# A nanobody against an IS200/IS605 family transposase

The target was an IS200/IS605 family transposase, possibly a single domain of it.

Target sequence: MKEKKRKISHCVYNINYHIVFCPKYRHSIFENELESELSRIFKDIAYNYGFEVLEYEIMPDHIHLFVSAPPTIAPTEIVKILKSISANRIFKTFPNLKKSKFWGSGLWSKGYYVGTAGAVSSEIIVKYIQNQKS

Starting nanobody: QVQLQESGGGLVQPGGSLRLSCTASESLSSFRSMGWYRQISGKERELVARISIFFGSTDYSDSVKGRFTITRDNTKNTVYLQMNSLKRGDTAVYYCNAKLRGDPDPRNIWGQGTQVTVSS

The predicted pose of the binder on its target:
């Protein structure tokens, strides 16, 4: 486990989140160029918004992220930023994907999981992923 | 430099079982994920199963859910695919894949493949 203390005015912090979300219709699509572009996008987003992706995995049908963030950004906002910007950029880079696999709809399922760093039950995460058949 | 060695393929009757092994030349912690893909003759390579090394989560293609299980043994640098209730349609060359951290990120490493034949 990486222990990194960060600072803002009057605050020393170590705040980490485990984030999981899935594509709409739970497509198994994140491979090859799509996977590579998505990983780059998440890193760019984190850099631009002042949080850090410590670990990630882009599975074919779901996304895992482990992020470090300042206390001034709510975890719901972190997820909103990650989902909205990545969807916009992926559909810009792969415009046929939006029409052919998403029928003009958004990239991501509306739900997500977010938890603080620590013990997270595999059962809870598995159930979330399984229930993402929109 | 990084090498993946598959084993465990062979001939089996419908309804039978096989366990594939993929041993990496270095620690599994070097990888983001590892998985199995297969190529049925005349078709494109397709995902079978994948496991995230850091997160432990798995993904399976719909055609194998409930029948195949991917696991790992970190002490042996090995990932396994337990294939149960095999069908003739599972006949394919099975490839191990690992996604290595670094440049490029991820860097894909492939094994040479192992043949699985389901025939009576």

Both the complexes and the binding outcomes described here were computed, not measured. Numbering is sequential along each chain rather than by antibody convention.

The nanobody sat across the target's strands and a neighboring helix. CDR2 laid F54 and F55 against the strands, while binder R32 and R101 paired with target E55, and binder K99 with target E35. Each step mutated the working design, initially this nanobody, and was compared with it.

## R32F+R101K

Binder R32, in CDR1, had hydrogen-bonded to target Y56 and, like R101 in CDR3, formed a salt bridge with target E55. Looking at R32F+R101K, the predicted verdict was strongly unfavorable. No reliable pose emerged. Phenylalanine cannot form salt bridges and lysine offers fewer hydrogen bonds than arginine, so either may have hurt.

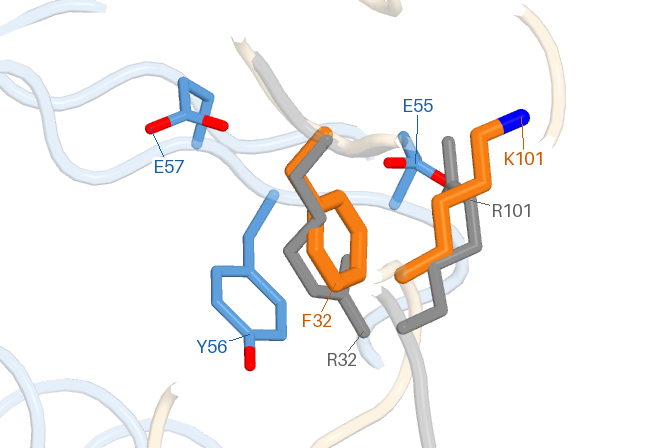
R32F+R101K overlaid on the earlier pose near target E55, Y56 and E57, with old side chains gray, new ones orange and target residues blue. The close-ups each come from a single predicted structure, whose polar contacts are dashed; the discussion ignores those that don't recur across predictions.

## R50V+F55T

In CDR2, R50 had touched target M59, and F55 had spread over target H18, E55 to E57 and H64 to F66. For R50V+F55T, the model expected binding to fall steeply. The variant could not be placed with confidence. Threonine was probably too small to cover the ring's broad footprint.

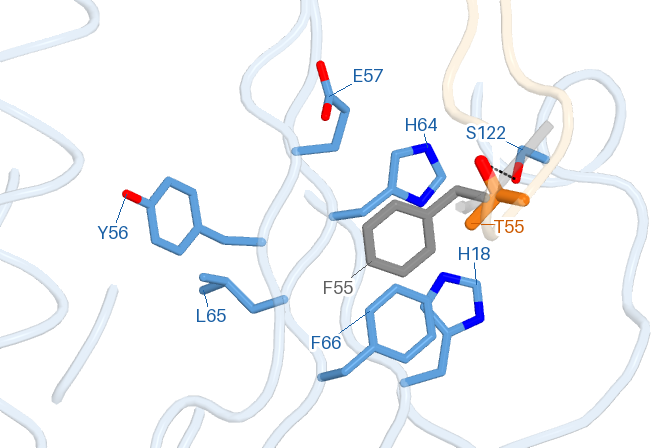
F55T with target H18, Y56, E57, H64 and F66.

## F54Y+D105V

Binder F54 had rested on target E55 and F66, while D105 in CDR3 had paired with target K43 and hydrogen-bonded to Y56. This combination weakened predicted affinity. The pose was uncertain, but valine could not have kept the aspartate's polar bonds, and the tyrosine may also have contributed.

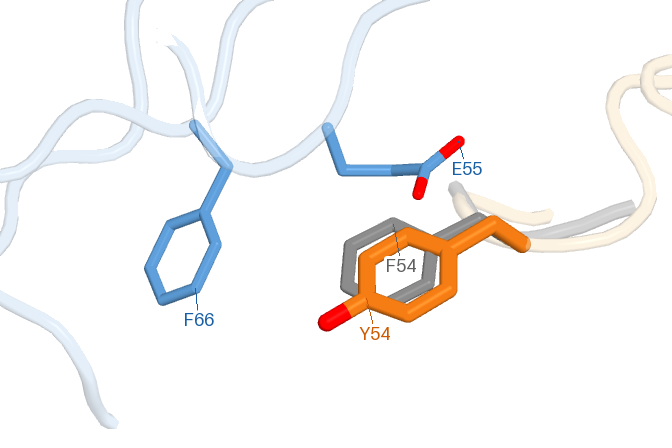
F54Y with target E55 and F66.

## P104W+P106V

In CDR3, P104 had made no stable contact and P106 had only grazed target E35. With P104W+P106V in place, predicted binding was much stronger, and this became the working design.

W104 lay against target S39, K43, V53 and Y56, with a backbone hydrogen bond to S39, while V106 met target E35 and S36. Binder R32 exchanged target E55 for E35 and E57. The large indole probably buried unused surface between helix and strand, and losing the prolines may have let the loop settle.

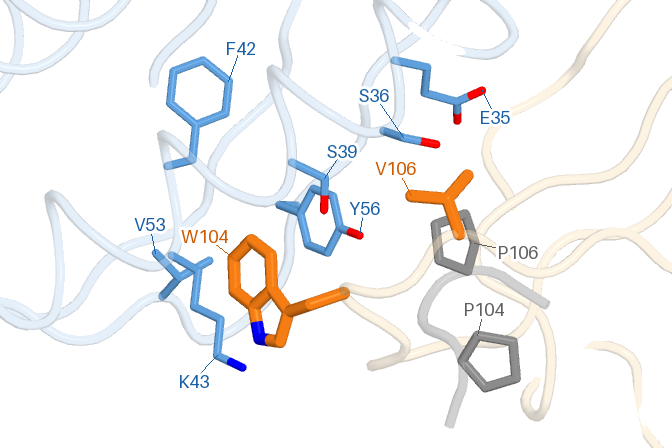
P104W+P106V with target E35, S36, S39, K43, V53 and Y56, the old binder overlaid on the new pose.

## K99L+R101G

These CDR3 residues had formed salt bridges, K99 with target E35 and R101 with target E55. When K99L+R101G was tried, modeled binding dropped sharply. No dependable pose was found, plausibly because both positive charges had been removed from opposite an acidic surface.

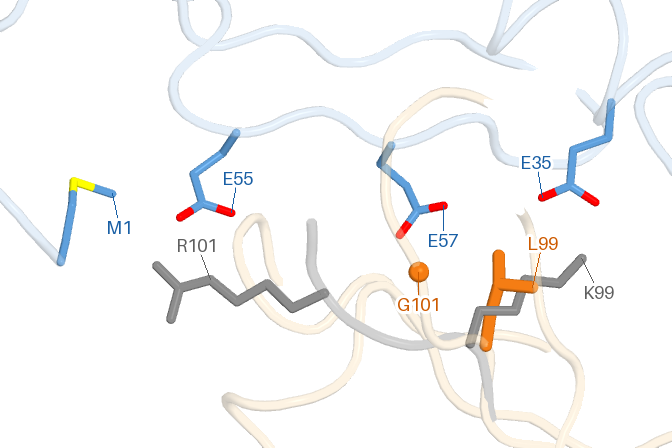
K99L+R101G overlaid on the earlier pose near target E35, E55 and E57.

## D59L+W104E

Binder D59, in CDR2, had touched target P60 close to the like-charged D61, while W104 had spanned helix and strand. The predicted verdict on D59L+W104E was unfavorable. L59 lay against target M59 and P60, but E104 merely brushed the helix. Losing the indole probably outweighed any relief of repulsion.

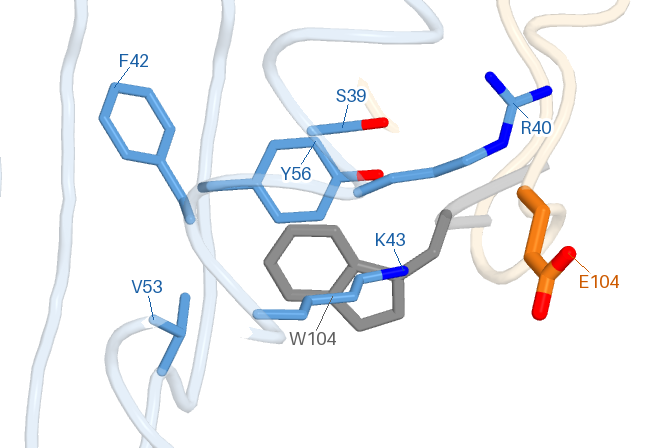
W104E with target S39, R40, K43, V53 and Y56.

## S52E+F54Y

In CDR2, S52 had touched target E57, and F54 target E55 and F66. For S52E+F54Y, the model expected binding to fall. Y54 kept the same partners, and E52 added hydrogen bonds to target H62 and H64. Those gains do not explain the decline, though a carboxylate against target E57 may have been costly.

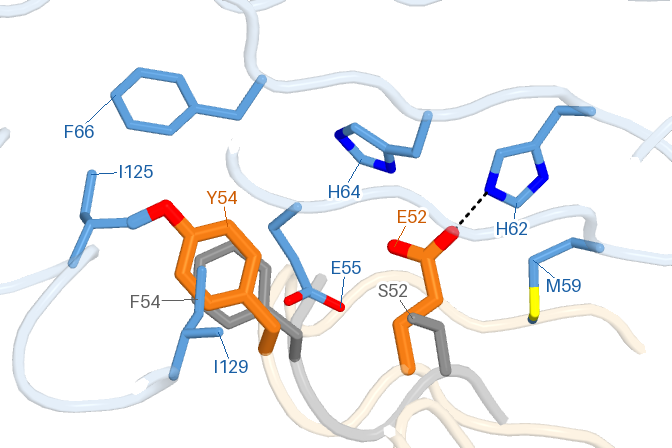
S52E+F54Y with target E55, M59, H62, H64 and F66.

## F55L+R101K

Binder F55 had covered the strands around target H64, and R101 had paired with target E55. These conservative mutations greatly weakened predicted affinity and left the pose unresolved. Hydrophobicity and charge were preserved, suggesting that the flat ring, the guanidinium group or both mattered for their shape.

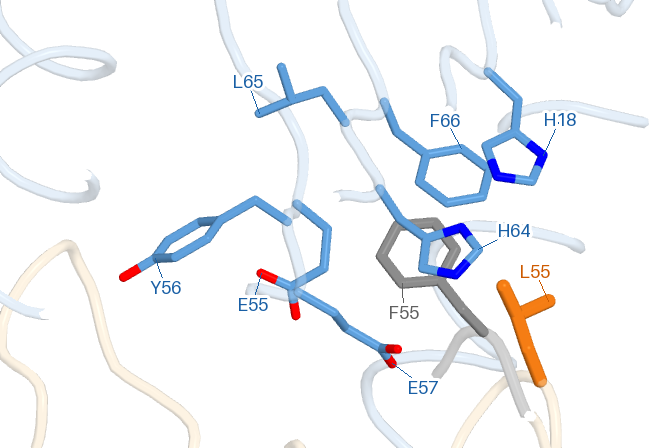
F55L with target H18, E55, Y56, E57, H64, L65 and F66.

## S33N+I51N

S33 in CDR1 had hydrogen-bonded to target E57, and I51 in CDR2 had scarcely reached target M59. With S33N+I51N in place, predicted binding was about the same, and the working design stayed unchanged. N33 kept the bond and added packing, while N51 made no lasting contact. Losses elsewhere, including binder K99's salt bridge, may have offset any gain.

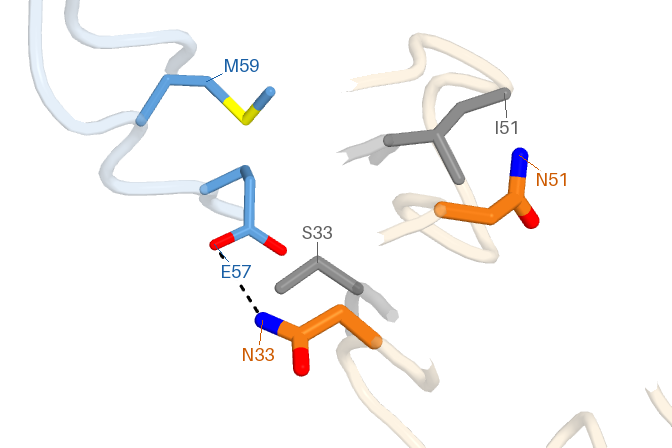
S33N+I51N with target E57 and M59.

## S33R+D59F

Binder S33 had bonded to target E57, and D59 had sat on target P60 beside D61. When S33R+D59F was tried, modeled binding rose, and both mutations were carried forward.

R33 formed salt bridges with target E35 and E57 and hydrogen-bonded to the backbone of I58. F59 covered the target loop residues S28, P60 and D61. Adding a positive charge and replacing a repelled one with a ring both plausibly suited this acidic region, although binder K99 lost its salt bridge.

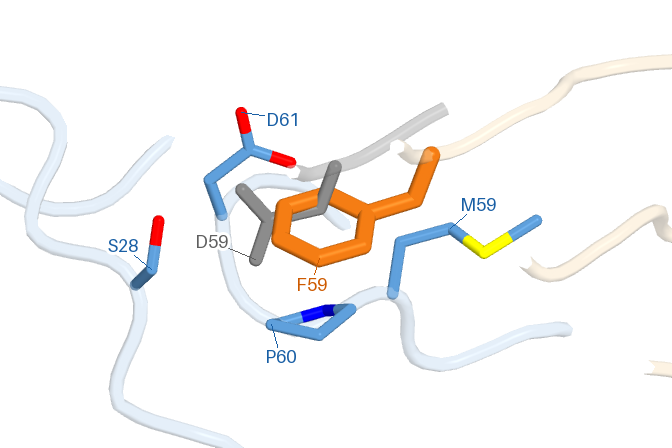
D59F with target S28, M59, P60 and D61.

## R32N+S52R

Binder R32 had paired with target E35 and E57 and leaned on Y56, while S52 had touched E57. The predicted verdict on R32N+S52R was strongly unfavorable, with no trustworthy pose. Asparagine lacks arginine's reach and charge, and a new arginine at binder position 52 may have been too bulky to compensate.

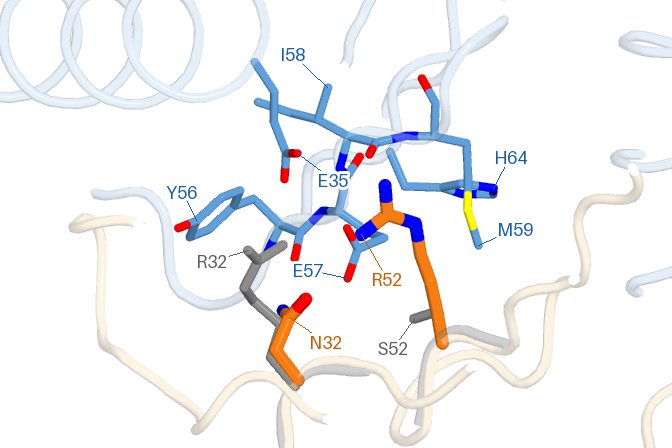
R32N+S52R overlaid on the earlier pose near target E35, Y56, E57 and M59.

## R50V+F59Y

Binder R50 had touched target M59 and bonded to the I58 backbone, while F59 had covered target S28, P60 and D61. For R50V+F59Y, the model expected binding to rise, and this became the working design.

V50 kept the methionine contact, and Y59 added a hydrogen bond to target S28, a possible source of the gain. Binder S52 gained a hydrogen bond to target E57 and K99 recovered its salt bridge, while R33 lost its own. Valine's acceptability here suggested that F55T had driven the earlier decline with R50V.

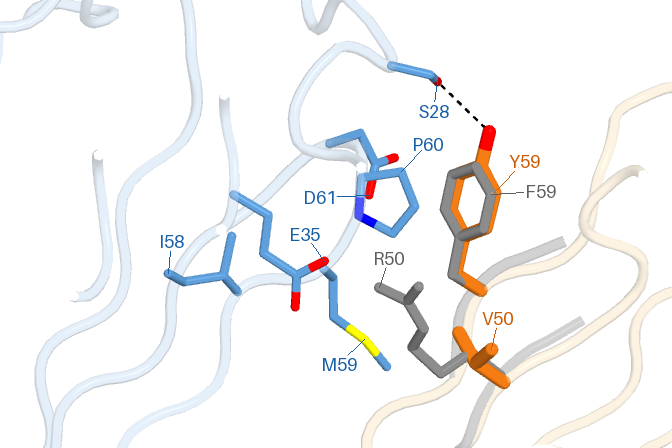
R50V+F59Y with target S28, I58, M59, P60 and D61.

## Y59D+K99R

Binder Y59 had covered target S28, P60 and D61, bonding to S28, and K99 had paired with target E35. This combination greatly weakened predicted affinity. R99 paired with both target E31 and E35, and D59 still bonded to S28. The likelier liability was trading the ring for a negative charge beside target D61.

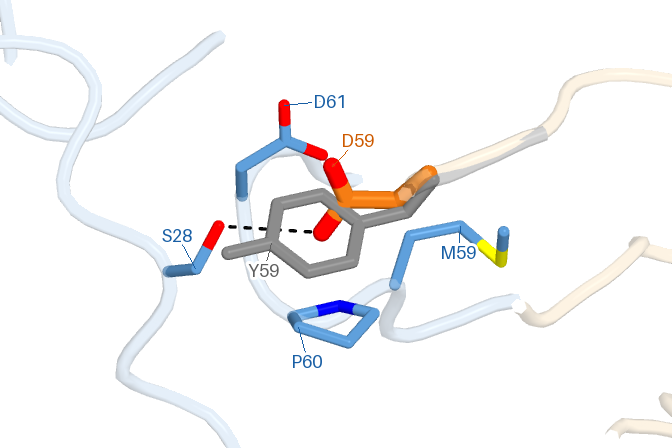
Y59D with target S28, P60 and D61, the old binder overlaid on the new pose.

## T58N+Y59E

In CDR2, T58 had skimmed target M59 and H62, while Y59 had lain over S28, P60 and D61. With T58N+Y59E in place, predicted binding was weaker. N58 remained peripheral. E59 hydrogen-bonded to target S28 and the D61 backbone, but that apparently did not offset charge repulsion and the missing ring.

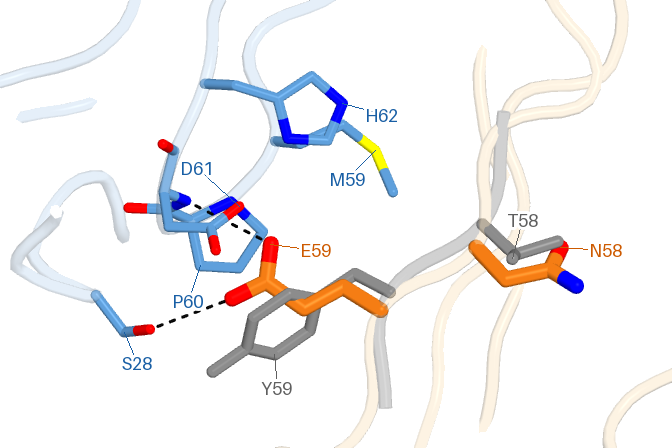
T58N+Y59E with target S28, M59, P60, D61 and H62.

## R32Q+Y59D

Binder R32 had paired with target E35 and E57, and Y59 had bonded to target S28. When R32Q+Y59D was tried, modeled binding dropped sharply. Q32 bonded to the target Y56 backbone but could form no salt bridges, though binder R33 took them over. D59 left S28 and again faced target D61. Both mutations probably worsened the charge match.

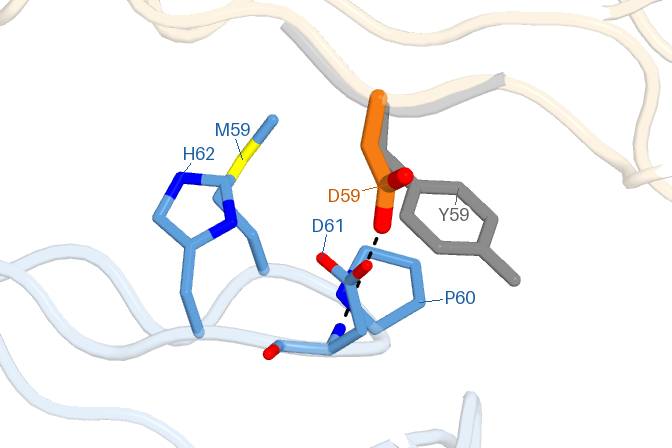
Y59D with target M59, P60, D61 and H62, the old binder overlaid on the new pose.

## S52V+S57V

These CDR2 serines had made hydrogen bonds, S52 to target E57 and S57 to target H62 and H64. The predicted verdict on S52V+S57V was strongly unfavorable. The pose shifted: V52 still touched target E57, V57 met target S122 and I125, and binder Y59 lost target S28. The hydroxyls had probably helped hold CDR2 in register.

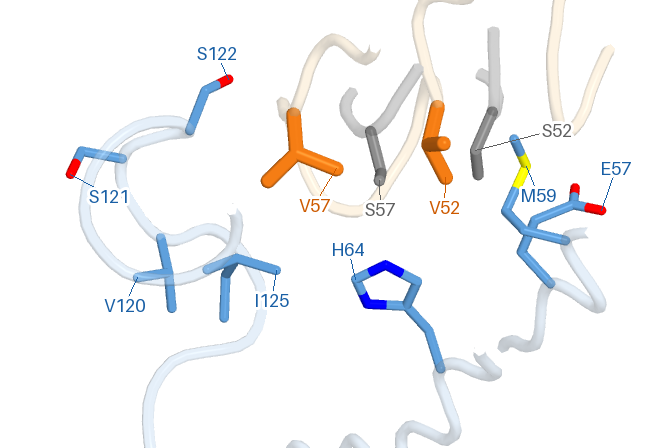
S52V+S57V with target E57, H64, S122 and I125.

## What the target asks of a binder

The best design carried S33R, R50V, D59Y, P104W and P106V. It had a confidently modeled interface and was predicted to bind far better than the starting nanobody.

Final sequence: QVQLQESGGGLVQPGGSLRLSCTASESLSSFRRMGWYRQISGKERELVAVISIFFGSTYYSDSVKGRFTITRDNTKNTVYLQMNSLKRGDTAVYYCNAKLRGDWDVRNIWGQGTQVTVSS

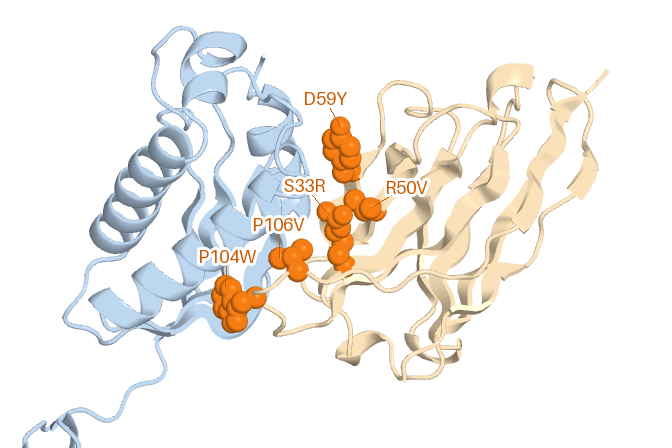
The final complex, with the target pale blue, the binder pale orange and side chains that differ from the start as orange spheres.

Mutations always came in pairs, so individual preferences remain inferences. The predictions favored aromatic side chains at three sites: binder F54 and F55 on the strands around target F66, W104 between the helix and target Y56, and Y59 over target S28 and P60. They favored positive charge facing target E35, E55 and E57, supplied by binder R32, K99 and R101, with R33 alongside. Small hydroxyl-bearing residues suited binder positions 52 and 57, and valine was accommodated at 50 and 106.

The predictions argued against acidic residues at binder positions 52, 59 and 104, against shrinking F55 or adding a hydroxyl to F54, and against replacing R32 or R101. Extra hydrogen bonds or salt bridges did not by themselves make a better design when an aromatic contact was lost or like charges were brought together.